Side-chain swaps in an antibody Fv against YcnE

The target was the putative monooxygenase YcnE from Methanobrevibacter.

Target sequence: MIIVQAKAIPKNRESQNKIIEFAQDLIKKSKEESGNIDYNLLINTDDDTLLFVEQWDSIEILNSHLKTEHFLNFGENIADLVVSDLEINIFDANPLSL

Starting Fv, with the heavy chain (HC) and light chain (LC) each numbered sequentially: VH: EVQLVESGGGLVQPGGSLKLSCAASGFDLIFFAINWVRQAPGKGLEWVARIKNDANDYDTYYADSVKDRFTISRDDSKNTAYLQMNNLKTEDTAVYYCARRLVLFSASSYYWGQGTLVTVSS VL: QTVVTQEPSLTVSPGGTVTLTCGSSTGAVGTGKRVNWVQQKPGQAPRGLIGSTDVRLSGTPARFSGSLLGGKAALTLSGVQPEDEAEYYCLLSGEYSLVFGGGTKLTVL

Here is the predicted structure of the unmutated complex.
């Protein structure tokens, strides 16, 4: 299982609101992709940065996601709303039980 | 495959006008901003103008050197962007490229066209 | 007014190592920032090499690497080949614009 954490730093509050709005179509369409386990957007209440938390069946499925129109369109839509490129971490993980 | 093809360049006298076209294929232009970048003979690359996509209200931006003389526009139904150049000067002589953002997972870059030559000469 | 500064020219022997730099007049170039490296060979259109400071684009040979070095962006070529002779531009994405460096002419001798 692949876990993705993607951090977006909005330029300001107005940009944050627009990123959240644009993200709704991205989330909806990403959840419809075969091999998506989960796809969420979180707000860091300490600094108002945004974090995408995603789960995918495999790296190959994630690579297919990165070629989709909804992914590419989202990237274009927010390019001028963030202070820098997104900070992305990818993990190969297995669920554990306690 | 993503392609950008510029056209409409040529020889024009100072004070004249030209309209450049940037025809896009392999993607829907409505989703992307377009930039114009020029290169004068023997010189470096210079950004000229940007028009944002539909989602960003088609906002436009210009370099100071061309502001009020050049107008960037687009017709998404024709998958084409344009650069209307008025009151041309000899310093506007350049190869003009259009460029689109290449969105990657953790990165961005640009796709480039092959360019069209504009020569402003008496 | 952001000014992007690059070495005007550099020379390297085949198989050698060279580092091109890209500095900004508005301060240090930060980690993960929108620094692009573009190659242009004589008579050709520009071609992207490196996106977002350190990400090689499809078709970019492994001998090209991007990094940050002392508050500047850096493009390092290790094991330089004759076909690497070209002009190299760095590009910073501004809020409203793109800002190119003056370009570095790389000569392979």
């Amino acid at each position: 299982m692949i876990i993705v954490q993607a951090k977006a730093i909005p330029k300001n509050r107005e940009s944050q609101n627009k990123i959240i709005e644009f993200a709704q179509d991205l989330i909806k369409k990403s959840k419809e992709e075969s091999g998506n386990i989960d796809y969420n957007l979180l707000i860091n209440t300490d600094d108002d940065t945004l974090l995408f938390v995603e789960q995918w069946d495999s790296i190959e499925i994630l690579n297919s996601h990165l070629k989709t129109e909804h992914f590419l369109n989202f990237g274009e839509n927010i390019a001028d709303l963030v202070v820098s490129d997104l900070e992305i971490n990818i993990f190969d993980a297995n669920p554990l039980s306690l | 495959e993503v392609q950008l093809v510029e056209s409409g360049g040529g020889l024009v006298q100072p004070g004249g006008s030209l309209k450049l076209s940037c025809a896009a294929s392999g993607f829907d232009l409505i989703f992307f901003a377009i930039n114009w970048v020029r290169q004068a003979p023997g010189k470096g690359l210079e950004w000229v103008a940007r028009i944002k996509n539909d989602a960003n209200d088609y906002d436009t931006y210009y370099a100071d050197s061309v502001k009020d003389r050049f107008t960037i526009s687009r017709d998404d139904s024709k998958n084409t962007a344009y650069l209307q150049m008025n009151n041309l000067k000899t310093e506007d002589t350049a190869v003009y490229y259009c460029a689109r953002r290449l969105v990657l997972f953790s990165a961005s870059s640009y796709y480039w066209g092959q360019g069209t030559l504009v020569t402003v000469s008496s | 007014q952001t000014v992007v500064t690059q070495e005007p020219s550099l020379t390297v022997s085949p198989g050698g190592t060279v580092t091109l730099t890209c500095g900004s007049s508005t301060g240090a170039v930060g980690t993960g920032k929108r620094v692009n490296w573009v190659q242009q060979k004589p008579g050709q259109a520009p071609r992207g090499l490196i996106g977002s400071t350190d990400v090689r684009l499809s078709g970019t040979p492994a001998r090209f690497s991007g990094s940050l070095l002392g508050g500047k962006a850096a493009l390092t070529l290790s094991g330089v080949q004759p076909e690497d002779e070209a002009e190299y531009y760095c590009l910073l994405s501004g809020e409203y614009s793109l800002v190119f460096g003056g370009g570095t002419k790389l000569t392979v001798l």

The structures and binding effects here may be plausible, but all were computed and none measured.

The first mutant combined N to G at HC position 53 with S to K at HC position 108. HC N53 had hydrogen-bonded to target N77, while HC S108 only grazed target D85. Computed binding went down sharply, and the starting design remained the incumbent. The model could not place this mutant reliably, so blaming the lost hydrogen bond is only a guess.

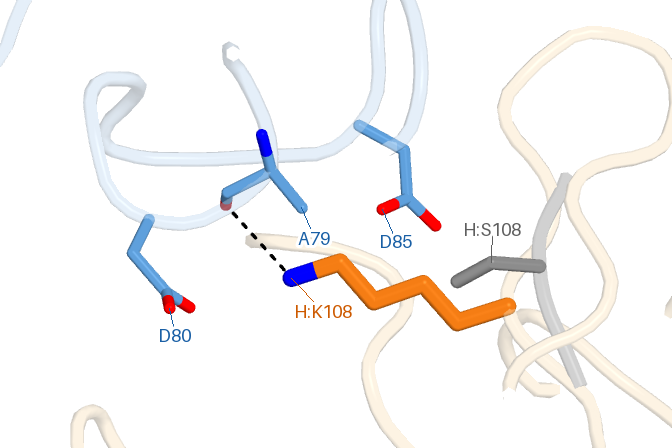
S to K at HC position 108 near target A79, D80 and D85, with the old side chain gray, the new one orange and the target residues blue. Dashes in these pictures mark polar contacts in a single prediction; the text goes by what most predictions agree on, which may be fewer bonds.

Next came F to I at HC position 31 and A to G at HC position 55. HC F31 had rested on target E69 and N73, bonding to N73 through its backbone, and HC A55 had leaned on target F22. The pair was superior by the score and became the incumbent. HC I31 reached target L72 as well as E69 and N73, while HC G55 hardly met the target. The added nonpolar contact may have outweighed the losses, which included HC V103 against target G75 and HC F105 against target F71, but neither swap was tested alone.

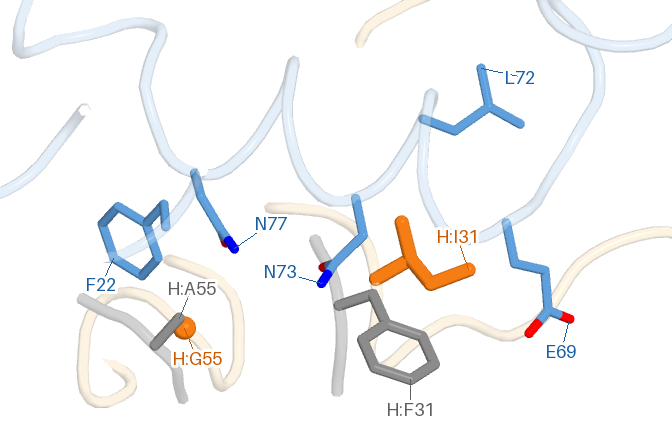
F to I at HC position 31 and A to G at HC position 55, with target F22, E69, L72, N73 and N77.

N to S at HC position 56 was paired with R to Q at LC position 34. Both old residues had hydrogen-bonded to the target backbone, HC N56 at N77 and LC R34 at A79 and V82, and the arginine also lay against target S84. This was predicted to weaken binding and was dropped. HC S56 only brushed target N77, and LC Q34 stayed on target S84 but bonded to the V83 backbone instead. Shorter reach at either site could explain the decline.

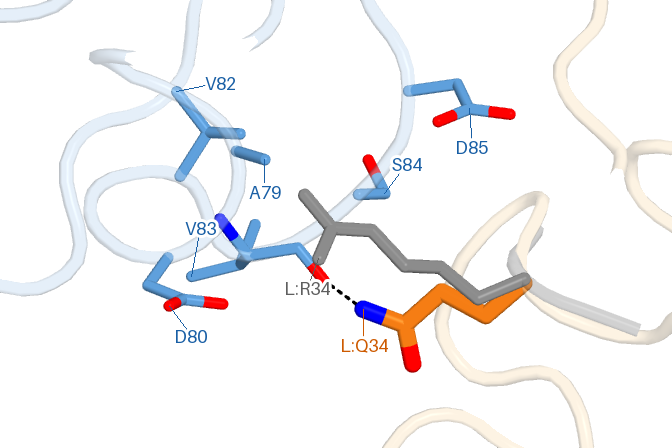
R to Q at LC position 34, with target A79, V82, V83 and S84.

Another mutant carried S to R at HC position 106 and R to F at LC position 34. The serine had skimmed target D85 and I88, and the arginine had held the target backbone at A79 and V82. Computed binding stayed about level, so the incumbent stood. HC R106 scarcely reached target I88, LC F34 lay against target S84 and D85, and HC R101 lost its packing against target E76. Apparently the backbone bonds from LC R34 were replaceable here.

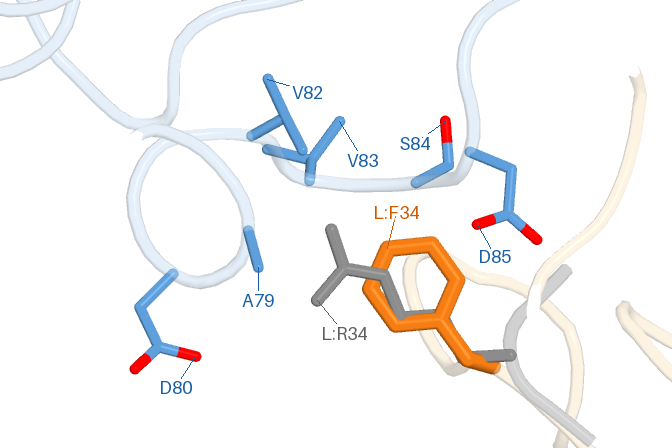
R to F at LC position 34, with target A79, V82, S84 and D85.

I to V at HC position 31 went in with G to N at LC position 32. The isoleucine had covered target E69, L72 and N73, and the glycine had grazed target V83 and S84. The mutant was about as likely to bind, by the model, and was not kept. Both new residues repeated the old contacts, suggesting that a smaller branched side chain sufficed at HC position 31.

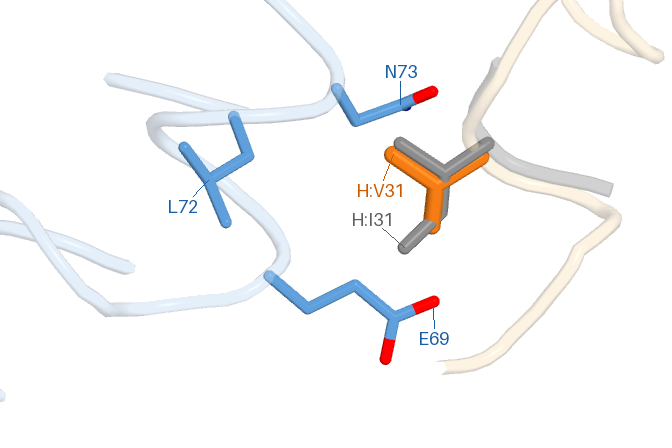
I to V at HC position 31, with target E69, L72 and N73.

Then came N to D at HC position 53 and G to T at HC position 55. HC N53 had sat against target E76 and bonded to N77, while HC G55 lightly touched target F22 and N77. The result was far inferior by the score and was discarded. No dependable structure emerged, though an acid beside target E76 could be repelled, and threonine might crowd the loop.

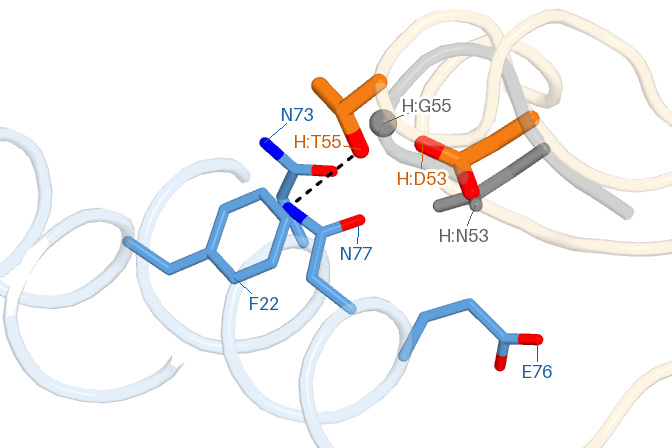
N to D at HC position 53 and G to T at HC position 55, with target F22, E76 and N77.

D to R at HC position 28 accompanied Y to K at LC position 96. HC D28 had been close to the similarly charged target E69, and LC Y96 had no lasting target contact. The modelled interface improved, and both swaps entered the incumbent. HC R28 lay against target E69 and formed a salt bridge with it, while LC K96 still made no steady contact. Turning repulsion into attraction is the likeliest reason, although the lysine's share was not isolated.

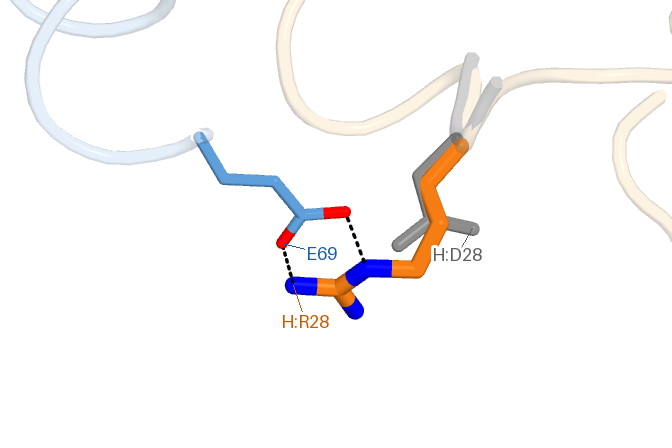
D to R at HC position 28, with target E69.

The next swaps were A to T at HC position 33 and F to W at HC position 105. The alanine's backbone had bonded to target E76, and the phenylalanine had nestled among target L66, I88 and I90. Predicted binding was essentially unchanged, and neither swap was retained. HC T33 added a hydrogen bond to target E76, and HC W105 gained target V4 and F71 but gave up I90. Neighbouring HC residues also gained contacts, while HC N56 lost its bond to target N77, so gains and losses may have cancelled.

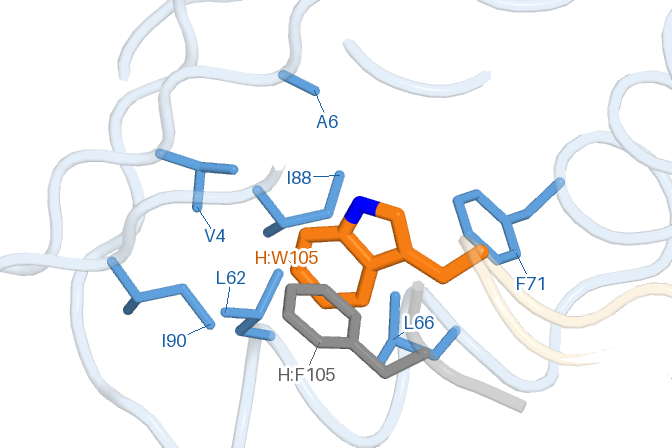
F to W at HC position 105, with target V4, L66, F71, I88 and I90.

I to Q at HC position 31 was combined with R to G at HC position 50. HC I31 had touched target E69, L72 and N73, and HC R50 had formed a salt bridge with target D80. By the model, this mutant was much less likely to bind, and the incumbent stayed. HC Q31 engaged only target E69, HC G50 had no steady partner, and HC F32 came off target L72. HC R101 picked up target D80, but that apparently could not offset the lost packing and the original bridge.

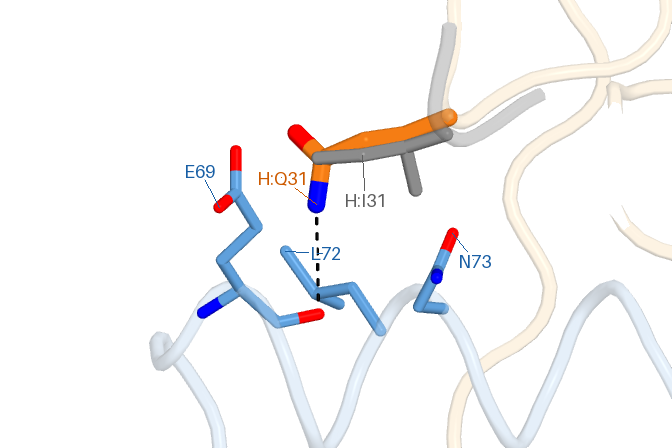
I to Q at HC position 31, with target E69, L72 and N73.

R to I at HC position 28 and I to M at HC position 31 replaced the salt-bridge partner of target E69 and the residue spanning target E69, L72 and N73. Computed binding fell steeply, and the pair was rejected. There was no trustworthy complex to inspect, but removing the charge and substituting a flexible, unbranched side chain could both have contributed.

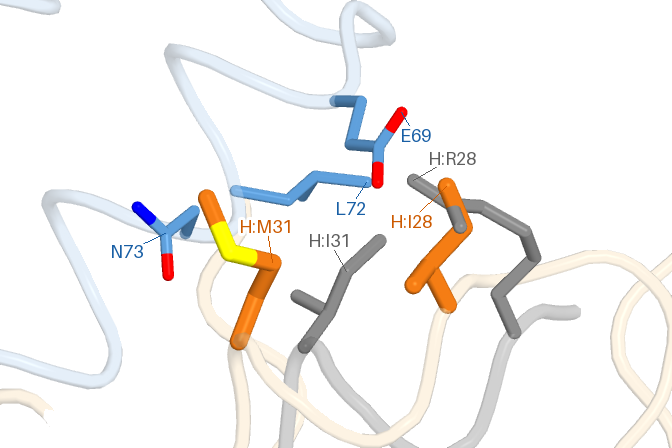
R to I at HC position 28 and I to M at HC position 31, with target E69, L72 and N73.

F to R at HC position 32 came with V to F at HC position 103. Both old residues had rested on target L72, and HC F32 also on target E76. The modelled interface deteriorated badly, leaving the incumbent in place. HC R32 made only glancing contact, and HC F103 sat on target G75 and E76. Despite new polar contacts elsewhere, HC I31 lost target L72 and HC A33 lost its bond to target E76. Uncovering that leucine was probably costly.

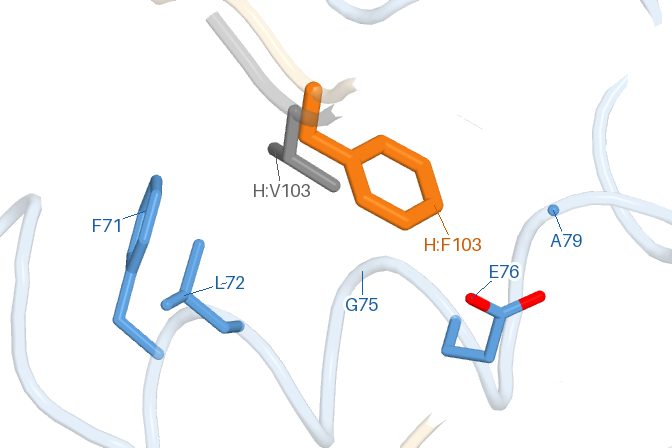
V to F at HC position 103, with target L72, G75 and E76.

Another pairing was I to H at HC position 31 with E to L at LC position 95. HC I31 had spanned target E69, L72 and N73, while LC E95 had brushed target K11 and D80. It proved inferior by the score and was set aside. HC H31 hydrogen-bonded to target N73 but missed L72, and LC L95 settled against target K11. The new contacts seemingly did not repay the lost nonpolar one.

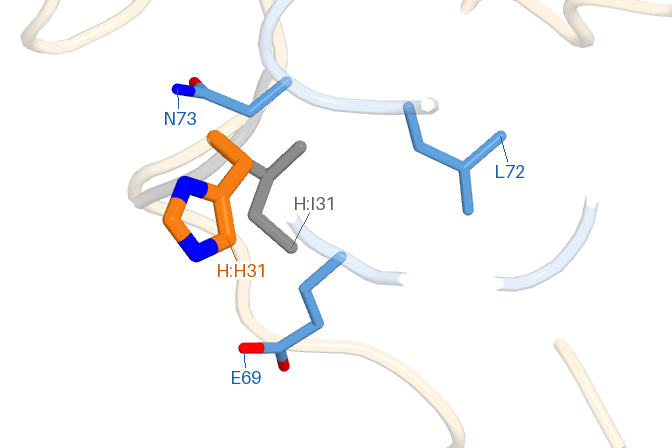
I to H at HC position 31, with target E69, L72 and N73.

I to F at HC position 31 was tried with A to P at HC position 33. The isoleucine had met target E69, L72 and N73, and the alanine's backbone had bonded to target E76. These swaps were predicted to weaken binding greatly and were not adopted. HC F31 lacked the target L72 contact, and HC P33 touched target E76 without bonding. Proline has no backbone NH to donate, which plausibly compounded the lost packing.

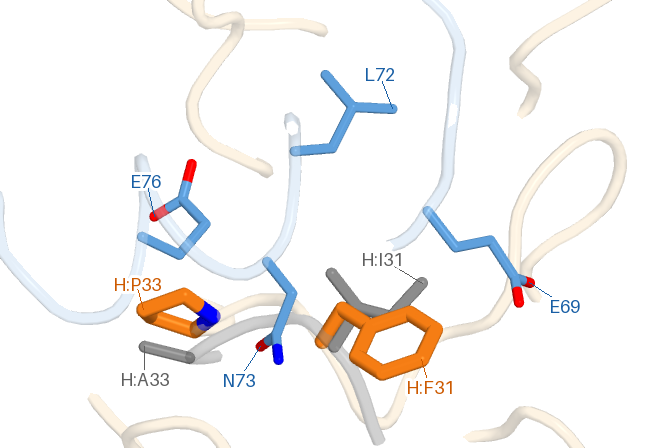
I to F at HC position 31 and A to P at HC position 33, with target E69, L72, N73 and E76.

R to G at HC position 28 was joined by T to L at LC position 31. The arginine had paired with target E69, and the threonine had grazed target S84. Computed binding went down, so the incumbent held. Neither new residue kept a steady target contact. HC S108 and LC S52 gained contacts with target D85, presumably too little to replace the salt bridge.

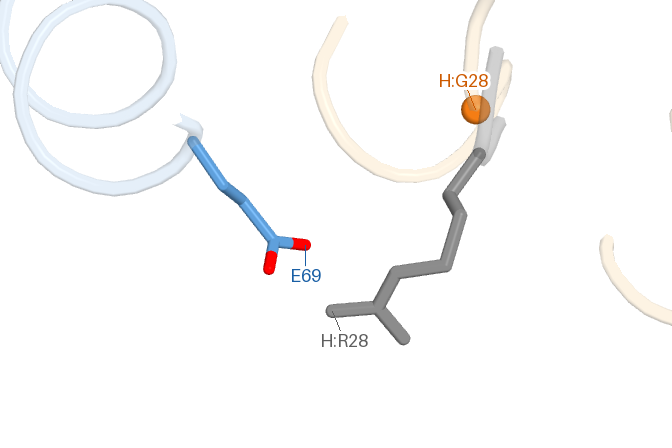
R to G at HC position 28, with target E69.

R to H at HC position 50 and N to T at HC position 53 changed the residues that had bridged to target D80 and bonded to target N77, respectively. The model made this mutant less likely to bind, and it was dropped. HC H50 no longer engaged the target, while HC T53 kept the bond to target N77 but lost the asparagine's packing against E76. Either loss could account for the result.

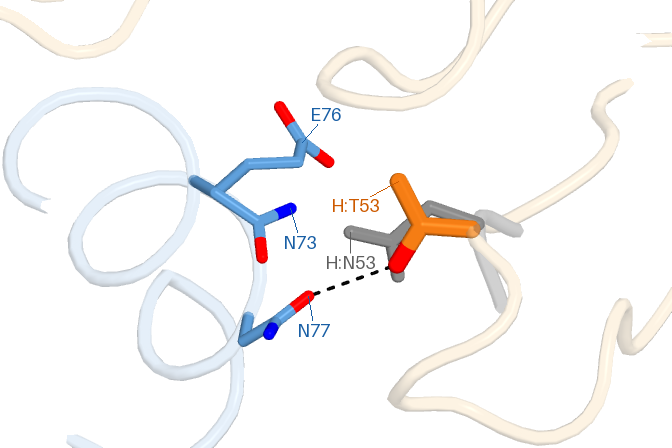
N to T at HC position 53, with target N73, E76 and N77.

R to G at HC position 28 was also paired with N to Q at HC position 53. The arginine had held target E69, and the asparagine target E76 and N77. The modelled interface deteriorated, and the incumbent remained. HC G28 lost target E69. HC Q53 kept the old contacts and added a bond to the target E76 backbone, but HC A33 lost its own bond to that glutamate. The earlier HC G28 mutant fared similarly, so the glutamine need not have been at fault.

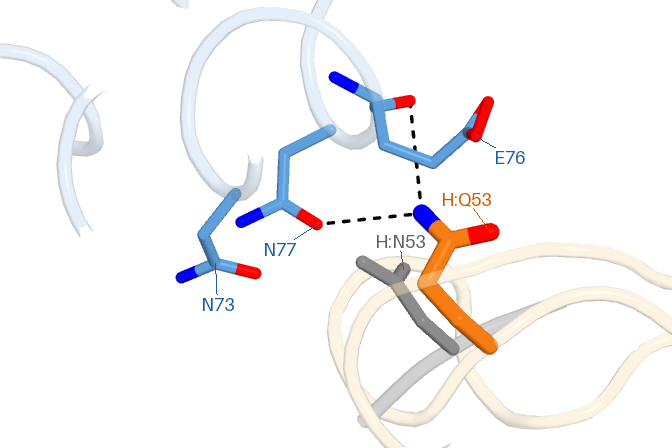
N to Q at HC position 53, with target N73, E76 and N77.

The best design overall carried D to R at HC position 28, F to I at HC position 31, A to G at HC position 55 and Y to K at LC position 96. It was far superior to the start by the score, and its interface was predicted with moderate confidence.

Final sequences: VH: EVQLVESGGGLVQPGGSLKLSCAASGFRLIIFAINWVRQAPGKGLEWVARIKNDGNDYDTYYADSVKDRFTISRDDSKNTAYLQMNNLKTEDTAVYYCARRLVLFSASSYYWGQGTLVTVSS VL: QTVVTQEPSLTVSPGGTVTLTCGSSTGAVGTGKRVNWVQQKPGQAPRGLIGSTDVRLSGTPARFSGSLLGGKAALTLSGVQPEDEAEYYCLLSGEKSLVFGGGTKLTVL

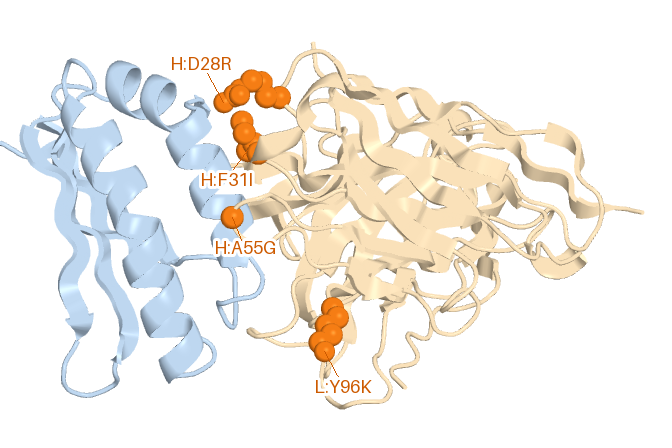
The whole final complex, with the target pale blue, the binder pale orange and the side chains that differ from the start as orange spheres.

The predictions favored positive charges facing the target's acids: HC R28 at E69, HC R101 at E76, and HC R50 and K52 at D80. LC R34 paired with target D85 but looked more replaceable. They also favored nonpolar cover over target L72, from isoleucine or valine at HC position 31 together with HC F32 and V103, and an aromatic at HC position 105 against target L66 and I88. Hydrogen bonds completed the site, from the HC A33 backbone to target E76 and from HC N53 and N56 to target N77. Since all swaps came in pairs, the warnings are inferences, but the model disfavored an acid or an uncharged residue at HC position 28, proline at HC position 33, glycine or aspartate at HC position 53, removal of HC R50, and swaps that uncovered target L72.